Interviewer: The target is a bacterial type II toxin-antitoxin mRNA interferase toxin of the RelE/StbE family: MYTLSWSNGFRRGFKKATRKDPVLQEKIFSALEKLSREPFDPSLKAHKLHGKLIGLWACQVEYDCRIVFTFDKDPDSGKDLIVLVDIGKHDEVY

The starting nanobody is: EVQLVESGGGLVQPGGSLRLSCAASGFSLQFFSMSWVRQAPGKGLEWIGRIDFFGFTSYNPSLKSLVTISRDNSKNTLYLQMNSLRAEDTATYYCAREVRLTGAFDYWGQGTTVTVSS

Predicted complex (target, then binder):
């Protein structure tokens, strides 16, 4: 099981994505729980990213919402981490 | 089933320190905001502070110099460190889980009693 680390970018994206959308918020938490237990569960559709996002991964919350993350270790404890980098929708513009 | 079990209470002398624990089961602590609340004998509930699911803490201004909330997500355990205890800190201490959308508390522990006396 991975401990999840919330980056500032992810936290801001989460607040924006879930504003006025409590159903999406619960779907995100469901995806995060699954990611912490089984990051390669087929329902997450986890895959590596390319180009300027090389070294990062994406998984799907629902059709138009994805989580960008990476794997890491806590240097002090050696615990396995998933660092949550960003969350967003393809068609959402600020 | 969701359970919260507080422990670590007891008798402590004035000026002393105590760390309370709240063991959570049936859910993962890292996905919820959690609070500590206390009730002194014959008084109402007093909110002590919280740690949100981002990991940020906030405290009752009247208590912030005396308390520290932390958690260990790998042990699914919430902590309350209390320092410089006084007789007025005698109370039953509860941990509570916050409903994400409303901030109301949906699950409470049975509490652990702290008595500050000479």
């Amino acid at each position: 099981m991975y401990t999840l680390s919330w980056s500032n970018g992810f936290r801001r994206g989460f607040k924006k994505a879930t504003r006025k959308d409590p159903v999406l918020q619960e779907k995100i938490f469901s995806a995060l729980e699954k990611l912490s237990r089984e990051p390669f569960d087929p329902s997450l559709k986890a895959h590596k990213l390319h180009g300027k996002l090389i070294g990062l991964w994406a998984c799907q919350v629902e059709y138009d919402c994805r989580i960008v993350f990476t794997f890491d270790k806590d240097p002090d404890s050696g615990k396995d981490l998933i660092v949550l980098v960003d969350i967003g929708k393809h068609d959402e513009v600020y | 089933e969701v359970q919260l079990v507080e422990s670590g209470g007891g008798l402590v002398q004035p000026g002393g320190s105590l760390r309370l624990s709240c063991a959570a089961s049936g859910f993962s602590l890292q996905f919820f905001s959690m609070s500590w609340v206390r009730q002194a004998p014959g008084k109402g509930l007093e909110w002590i502070g919280r740690i949100d699911f981002f990991g940020f803490t906030s405290y009752n201004p009247s208590l912030k110099s005396l308390v520290t909330i932390s958690r260990d997500n790998s042990k699914n355990t919430l902590y309350l460190q209390m320092n410089s205890l006084r007789a007025e800190d005698t109370a039953t201490y509860y941990c509570a889980r916050e409903v994400r959308l409303t901030g109301a508390f949906d699950y409470w522990g049975q509490g652990t009693t702290v008595t500050v006396s000479s």

Designer: Every structure and outcome here is predicted by a model, not measured.

Interviewer: What happens with Arg100 to Leu and Leu101 to Lys, in the binder's CDR3?

Designer: The starting design has no reliable pose, so the old residues' contacts are unknown. The pair is predicted to diminish binding. The variant's pose is also uncertain, and neither swap can be singled out.

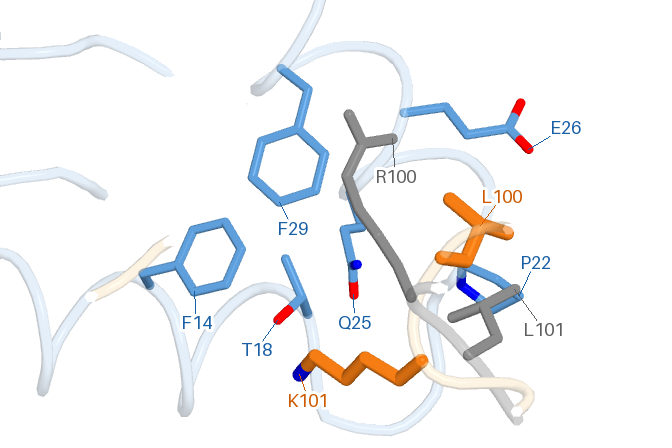
Binder swaps Arg100 to Leu and Leu101 to Lys, with old side chains gray, new ones orange, and target residues including Pro22, Glu26 and Phe29 blue. In every panel, a dashed line is a polar contact in that particular model; some don't hold up in repeat predictions, and the text doesn't count them.

Interviewer: And Gln30 to Ile, in CDR1?

Designer: This variant is less likely to bind, by the model. Isoleucine lacks glutamine's hydrogen-bonding amide, which may matter, but neither pose is dependable.

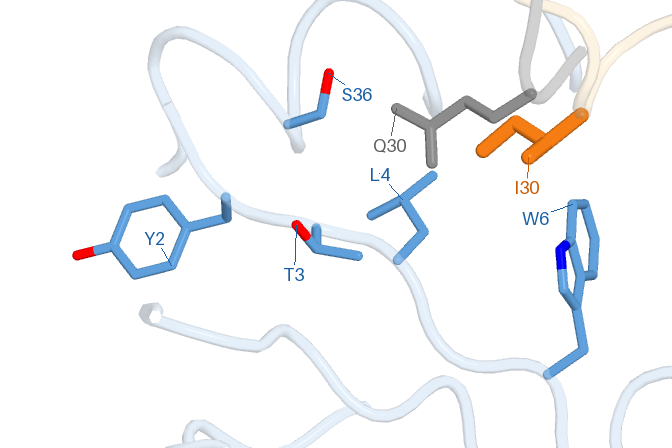
Binder Gln30 to Ile, with target Tyr2, Thr3 and Leu4.

Interviewer: What about Phe54 to Leu, in CDR2?

Designer: It is predicted to be deleterious. Leucine offers less surface than an aromatic ring, though there are no reliable contacts to support that explanation.

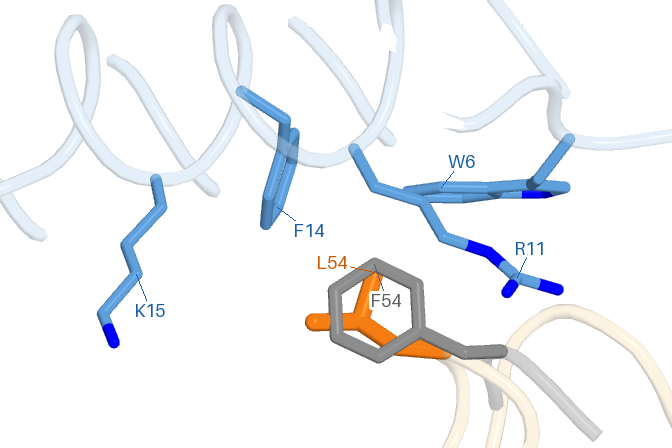
Binder Phe54 to Leu, with target Trp6, Arg11, Phe14 and Lys15.

Interviewer: How does Phe31 to Ser fare, in CDR1?

Designer: The swap is predicted to diminish binding. The pose stays unresolved, but a small polar residue may give up useful hydrophobic surface.

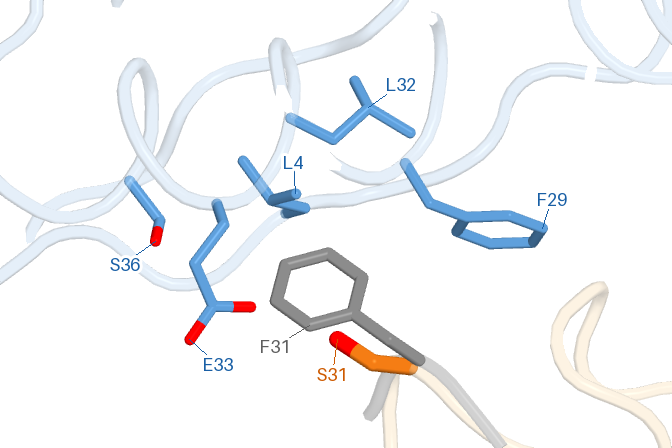
Binder Phe31 to Ser, with target Phe29, Leu32 and Glu33.

Interviewer: And Phe31 to His?

Designer: That is also predicted to be deleterious, again without a trustworthy pose. Histidine keeps a ring but is more polar, so hydrophobicity may be what counts.

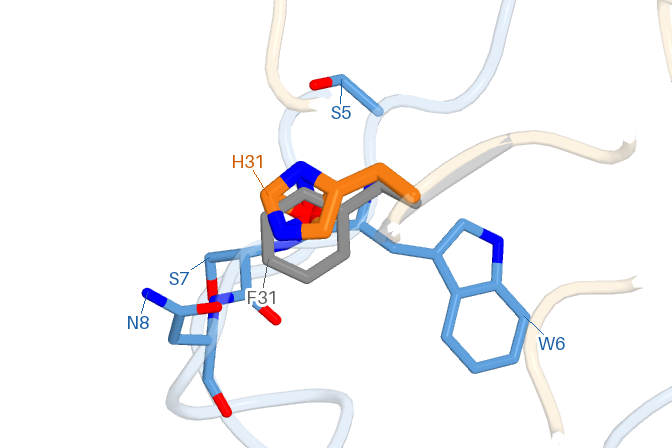
Binder Phe31 to His, with the old binder laid onto the new pose and target Ser5, Trp6, Ser7 and Asn8 drawn.

Interviewer: What does Arg100 to Phe do?

Designer: By the model, it makes binding less likely. A flexible, positive side chain becomes a neutral ring, but the placement is too uncertain to show what is lost.

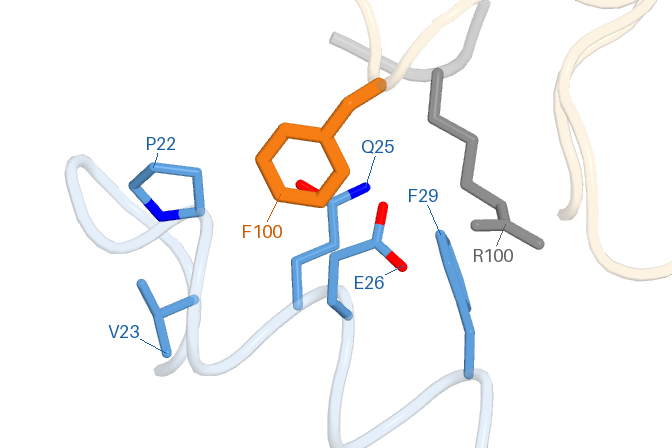
Binder Arg100 to Phe, with target Gln25, Glu26 and Phe29.

Interviewer: What about Phe56 to Asp, in CDR2?

Designer: Phe56 has no contacts that can be trusted. The swap is predicted to boost binding greatly, and this variant becomes the parent sequence, on which further swaps are made. The pose is now well defined, with Asp56 forming a salt bridge to target Arg11. That charge pair probably helps anchor the loop.

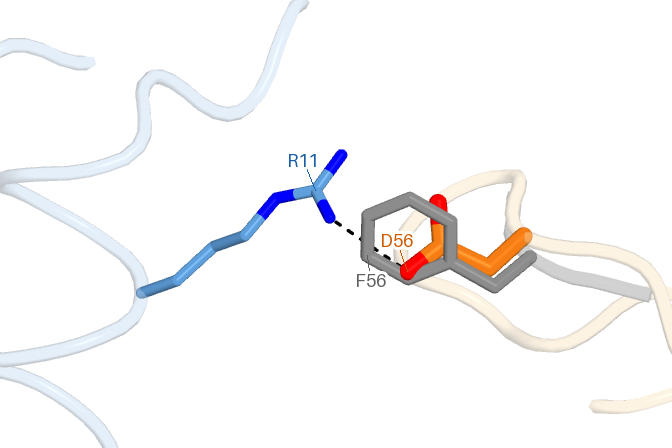
Binder Phe56 to Asp, with target Arg11.

Interviewer: How about Ser33 to Tyr, in CDR1, with Arg100 to Phe?

Designer: In the parent sequence, Ser33 has no lasting target contact, while Arg100 forms a salt bridge with target Glu26 and lies against target Phe29. Together the swaps are predicted to be strongly deleterious. The pose becomes uncertain, plausibly because the salt bridge is gone, although tyrosine's bulk may contribute.

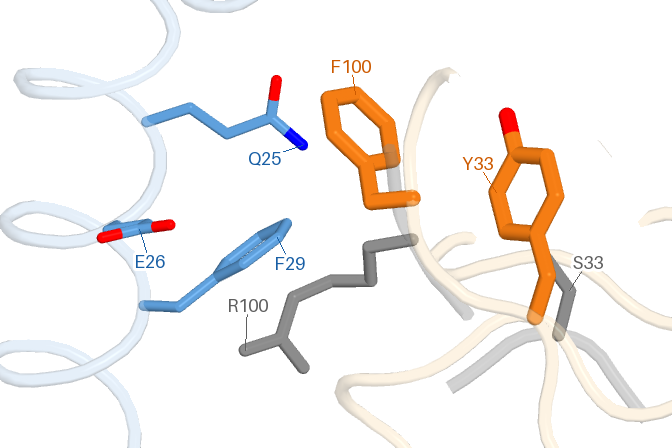
Binder Ser33 to Tyr and Arg100 to Phe, with target Gln25, Glu26 and Phe29.

Interviewer: And Phe31 to Leu?

Designer: Phe31 touches target Leu4, Phe29, Leu32 and Glu33. Leucine is predicted to be beneficial and joins the parent sequence. It keeps the three helix contacts, while binder Gln30 takes over the packing against target Leu4 and binder Phe53 gains a backbone hydrogen bond to target Trp6.

There are losses too: binder Phe54 gives up a backbone hydrogen bond to target Arg11 and contact with target Phe14, and binder Ser74 leaves target Lys79. A smaller residue that is still hydrophobic may let the loops settle better against the target's strand.

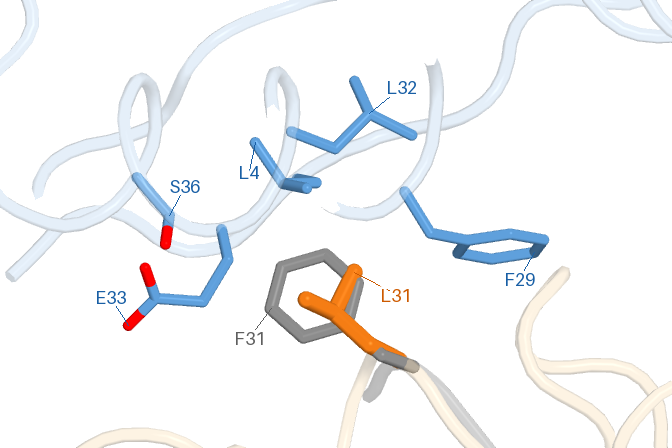
Binder Phe31 to Leu, with target Leu4, Phe29, Leu32 and Glu33.

Interviewer: What happens with Gln30 to His?

Designer: Gln30 hydrogen-bonds to the backbone of target Tyr2 and Leu4, and rests against the latter. Histidine is predicted to diminish binding sharply. It retains the packing but neither hydrogen bond, probably because a rigid ring cannot match the amide's reach and geometry.

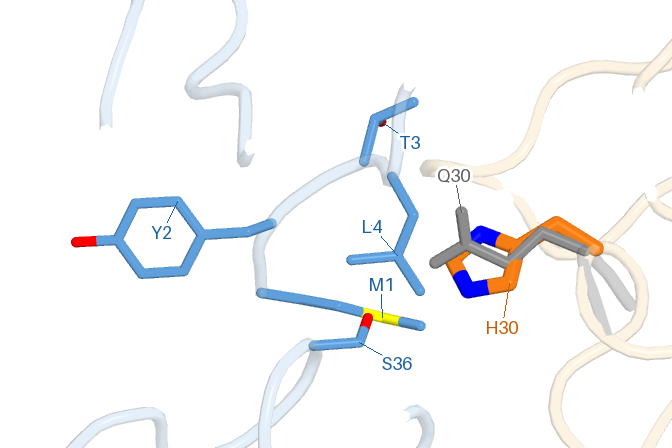
Binder Gln30 to His, with target Tyr2, Thr3 and Leu4.

Interviewer: And Gln30 to Ser?

Designer: The same contacts are at stake, and the variant is far less likely to bind, by the model. No dependable pose remains. Serine is polar but presumably too short to reach that backbone.

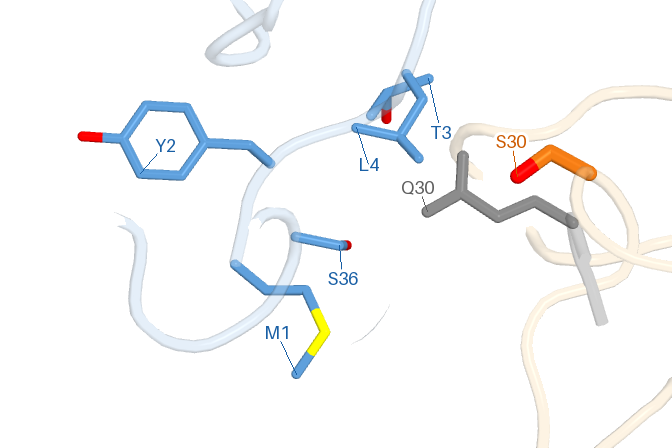
Binder Gln30 to Ser, with target Tyr2, Thr3 and Leu4.

Interviewer: What about Asp56 to Gln with Arg100 to Val?

Designer: The old residues pair with target Arg11 and Glu26, respectively, and Arg100 also touches target Phe29. The combination is predicted to be highly deleterious, leaving the pose unresolved. Removing both salt bridges is the likely cause, though their shares cannot be separated.

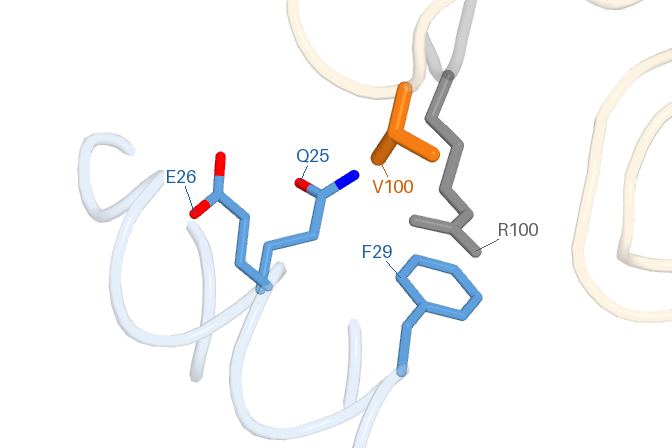
Binder Arg100 to Val, with target Gln25, Glu26 and Phe29.

Interviewer: How do Phe53 to Met and Phe54 to Leu fare, in CDR2?

Designer: Phe53 sits against target Trp6, Phe14 and Phe29, with a backbone hydrogen bond to the tryptophan. Phe54 meets target Trp6, Arg11 and Lys15. Replacing both is predicted to diminish binding greatly. With no reliable pose left, the inference is that this aromatic patch prefers broad, flat rings.

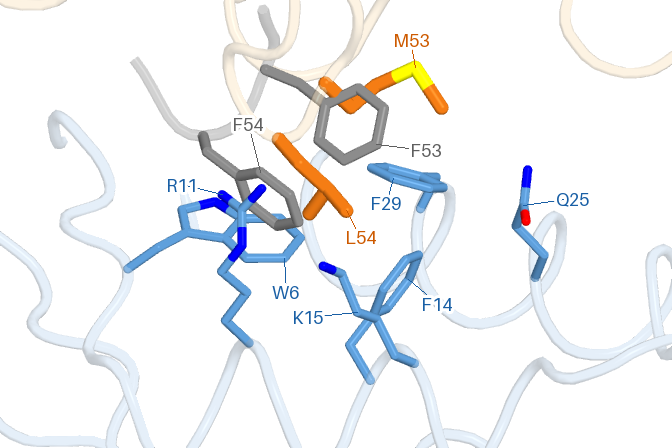
Binder Phe53 to Met and Phe54 to Leu, with target Trp6, Arg11, Phe14, Lys15 and Phe29.

Interviewer: And Ser28 to Thr, in CDR1?

Designer: Ser28 makes no consistent target contact, yet the swap is predicted to be strongly deleterious. Thr28 gains a hydrogen bond to target Glu33, and binder Ser74 one to target Lys79. Binder Leu31 and Phe54 newly touch target Trp6 and Phe14, respectively.

However, binder Gln30 loses its bond to target Tyr2, binder Phe53 its packing with target Trp6, and binder Phe54 its contact with target Lys15. The branched side chain may shift the loops, trading valuable contacts for poorer ones.

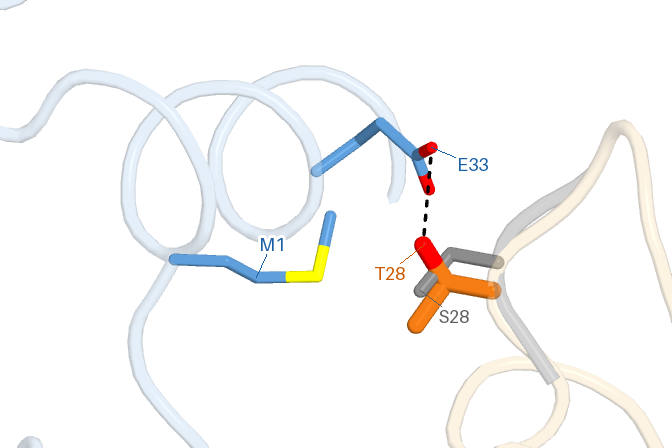
Binder Ser28 to Thr, with target Met1 and Glu33.

Interviewer: What does Leu31 to Gly do?

Designer: Leu31 lies against target Phe29, Leu32 and Glu33. Glycine makes binding much less likely, by the model, and the placement becomes uncertain. It probably leaves a gap against the helix and may loosen CDR1.

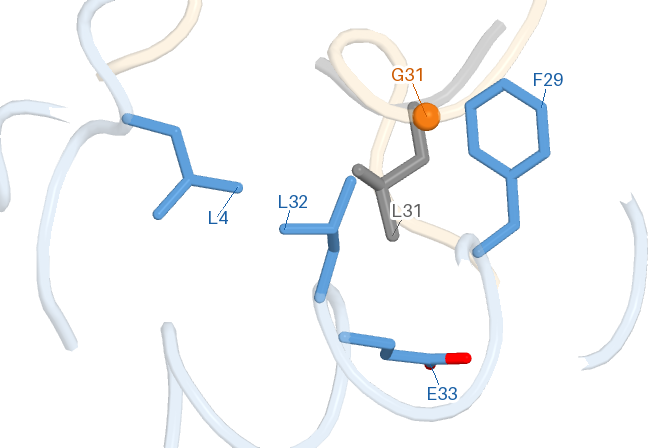
Binder Leu31 to Gly, with target Leu4, Phe29, Leu32 and Glu33.

Interviewer: What about Phe53 to Met alone?

Designer: Phe53 contacts target Trp6, Phe14 and Phe29, and this single swap is predicted to diminish binding markedly. Methionine still touches target Trp6 and Phe29 but loses target Phe14 and the backbone hydrogen bond, while binder Phe54 loses target Lys15. The ring's shape seems to matter beyond its hydrophobicity.

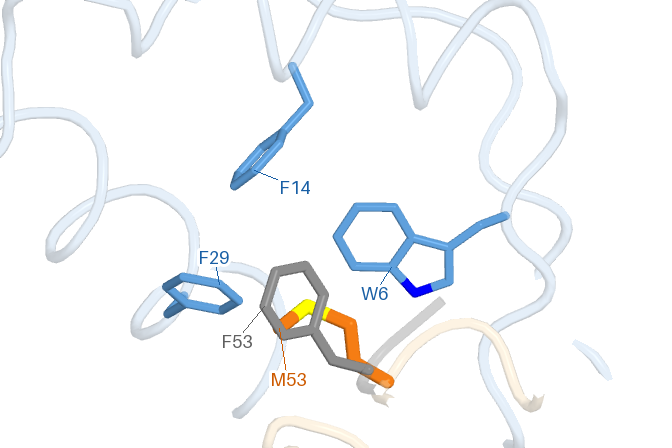
Binder Phe53 to Met, with target Trp6, Phe14 and Phe29.

Interviewer: And Ser28 to Thr with Arg100 to Phe?

Designer: Ser28 has no regular partner, whereas Arg100 engages target Glu26 and Phe29. The pair is predicted to be very deleterious, with no clear pose. Each swap is also unfavorable alone, the phenylalanine in the starting design, so both may contribute.

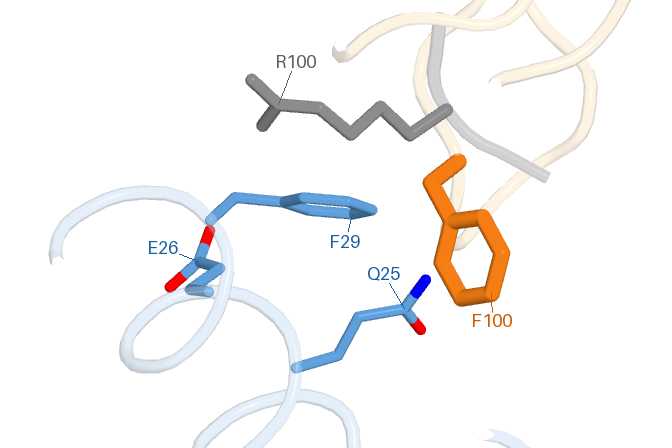
Binder Arg100 to Phe, with target Gln25, Glu26 and Phe29.

Interviewer: How about Val99 to Asp and Ala104 to Glu, in CDR3?

Designer: Neither old residue keeps contact with the target. The pair is predicted to boost binding, and both swaps enter the parent sequence. The new residues have no steady target partners either, so contacts do not explain the gain. Overall charge or loop shape might, but neither swap can be credited alone.

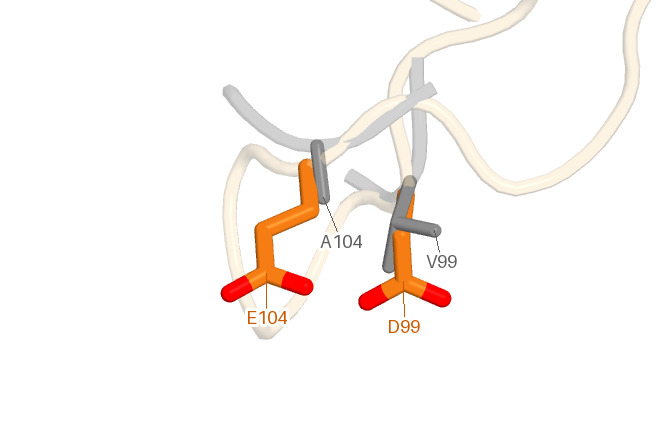
Binder Val99 to Asp and Ala104 to Glu, with no target residue close enough to be drawn.

Interviewer: Which variant ranks highest overall?

Designer: The one combining Phe31 to Leu, Phe56 to Asp, Val99 to Asp and Ala104 to Glu. By the model, it is far more likely to bind than the start, and its interface is predicted with confidence.

Its sequence is: EVQLVESGGGLVQPGGSLRLSCAASGFSLQLFSMSWVRQAPGKGLEWIGRIDFFGDTSYNPSLKSLVTISRDNSKNTLYLQMNSLRAEDTATYYCAREDRLTGEFDYWGQGTTVTVSS

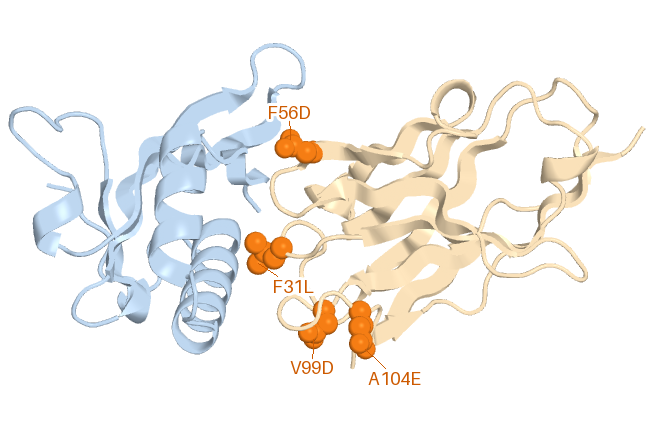
The whole final complex, with the target pale blue, the binder pale orange, and side chains that differ from the start as orange spheres.

Interviewer: What does this target want from a binder?

Designer: The predictions favor a hydrophobic center with polar anchors around it. Binder Phe53 and Phe54 supply rings for the patch around target Trp6, and Leu31 supplies a medium-sized hydrophobic side chain for the helix bearing target Phe29. Binder Gln30 offers an amide that reaches the backbone of target Tyr2 and Leu4.

They also favor complementary charges: binder Asp56 opposite target Arg11, the clearest single gain, and binder Arg100 opposite target Glu26. Framework Asp72 pairs with target Lys79 and binder Leu101 touches target Pro22, though no variant isolates either. Acidic residues at binder positions 99 and 104 are favored as a pair.

On the binder, the predictions argue against removing the salt bridges, replacing the rings at 53 and 54 or the amide at 30, and making position 31 tiny or polar. They also favor keeping Ser28, where even an added methyl group is predicted to be costly despite a new hydrogen bond.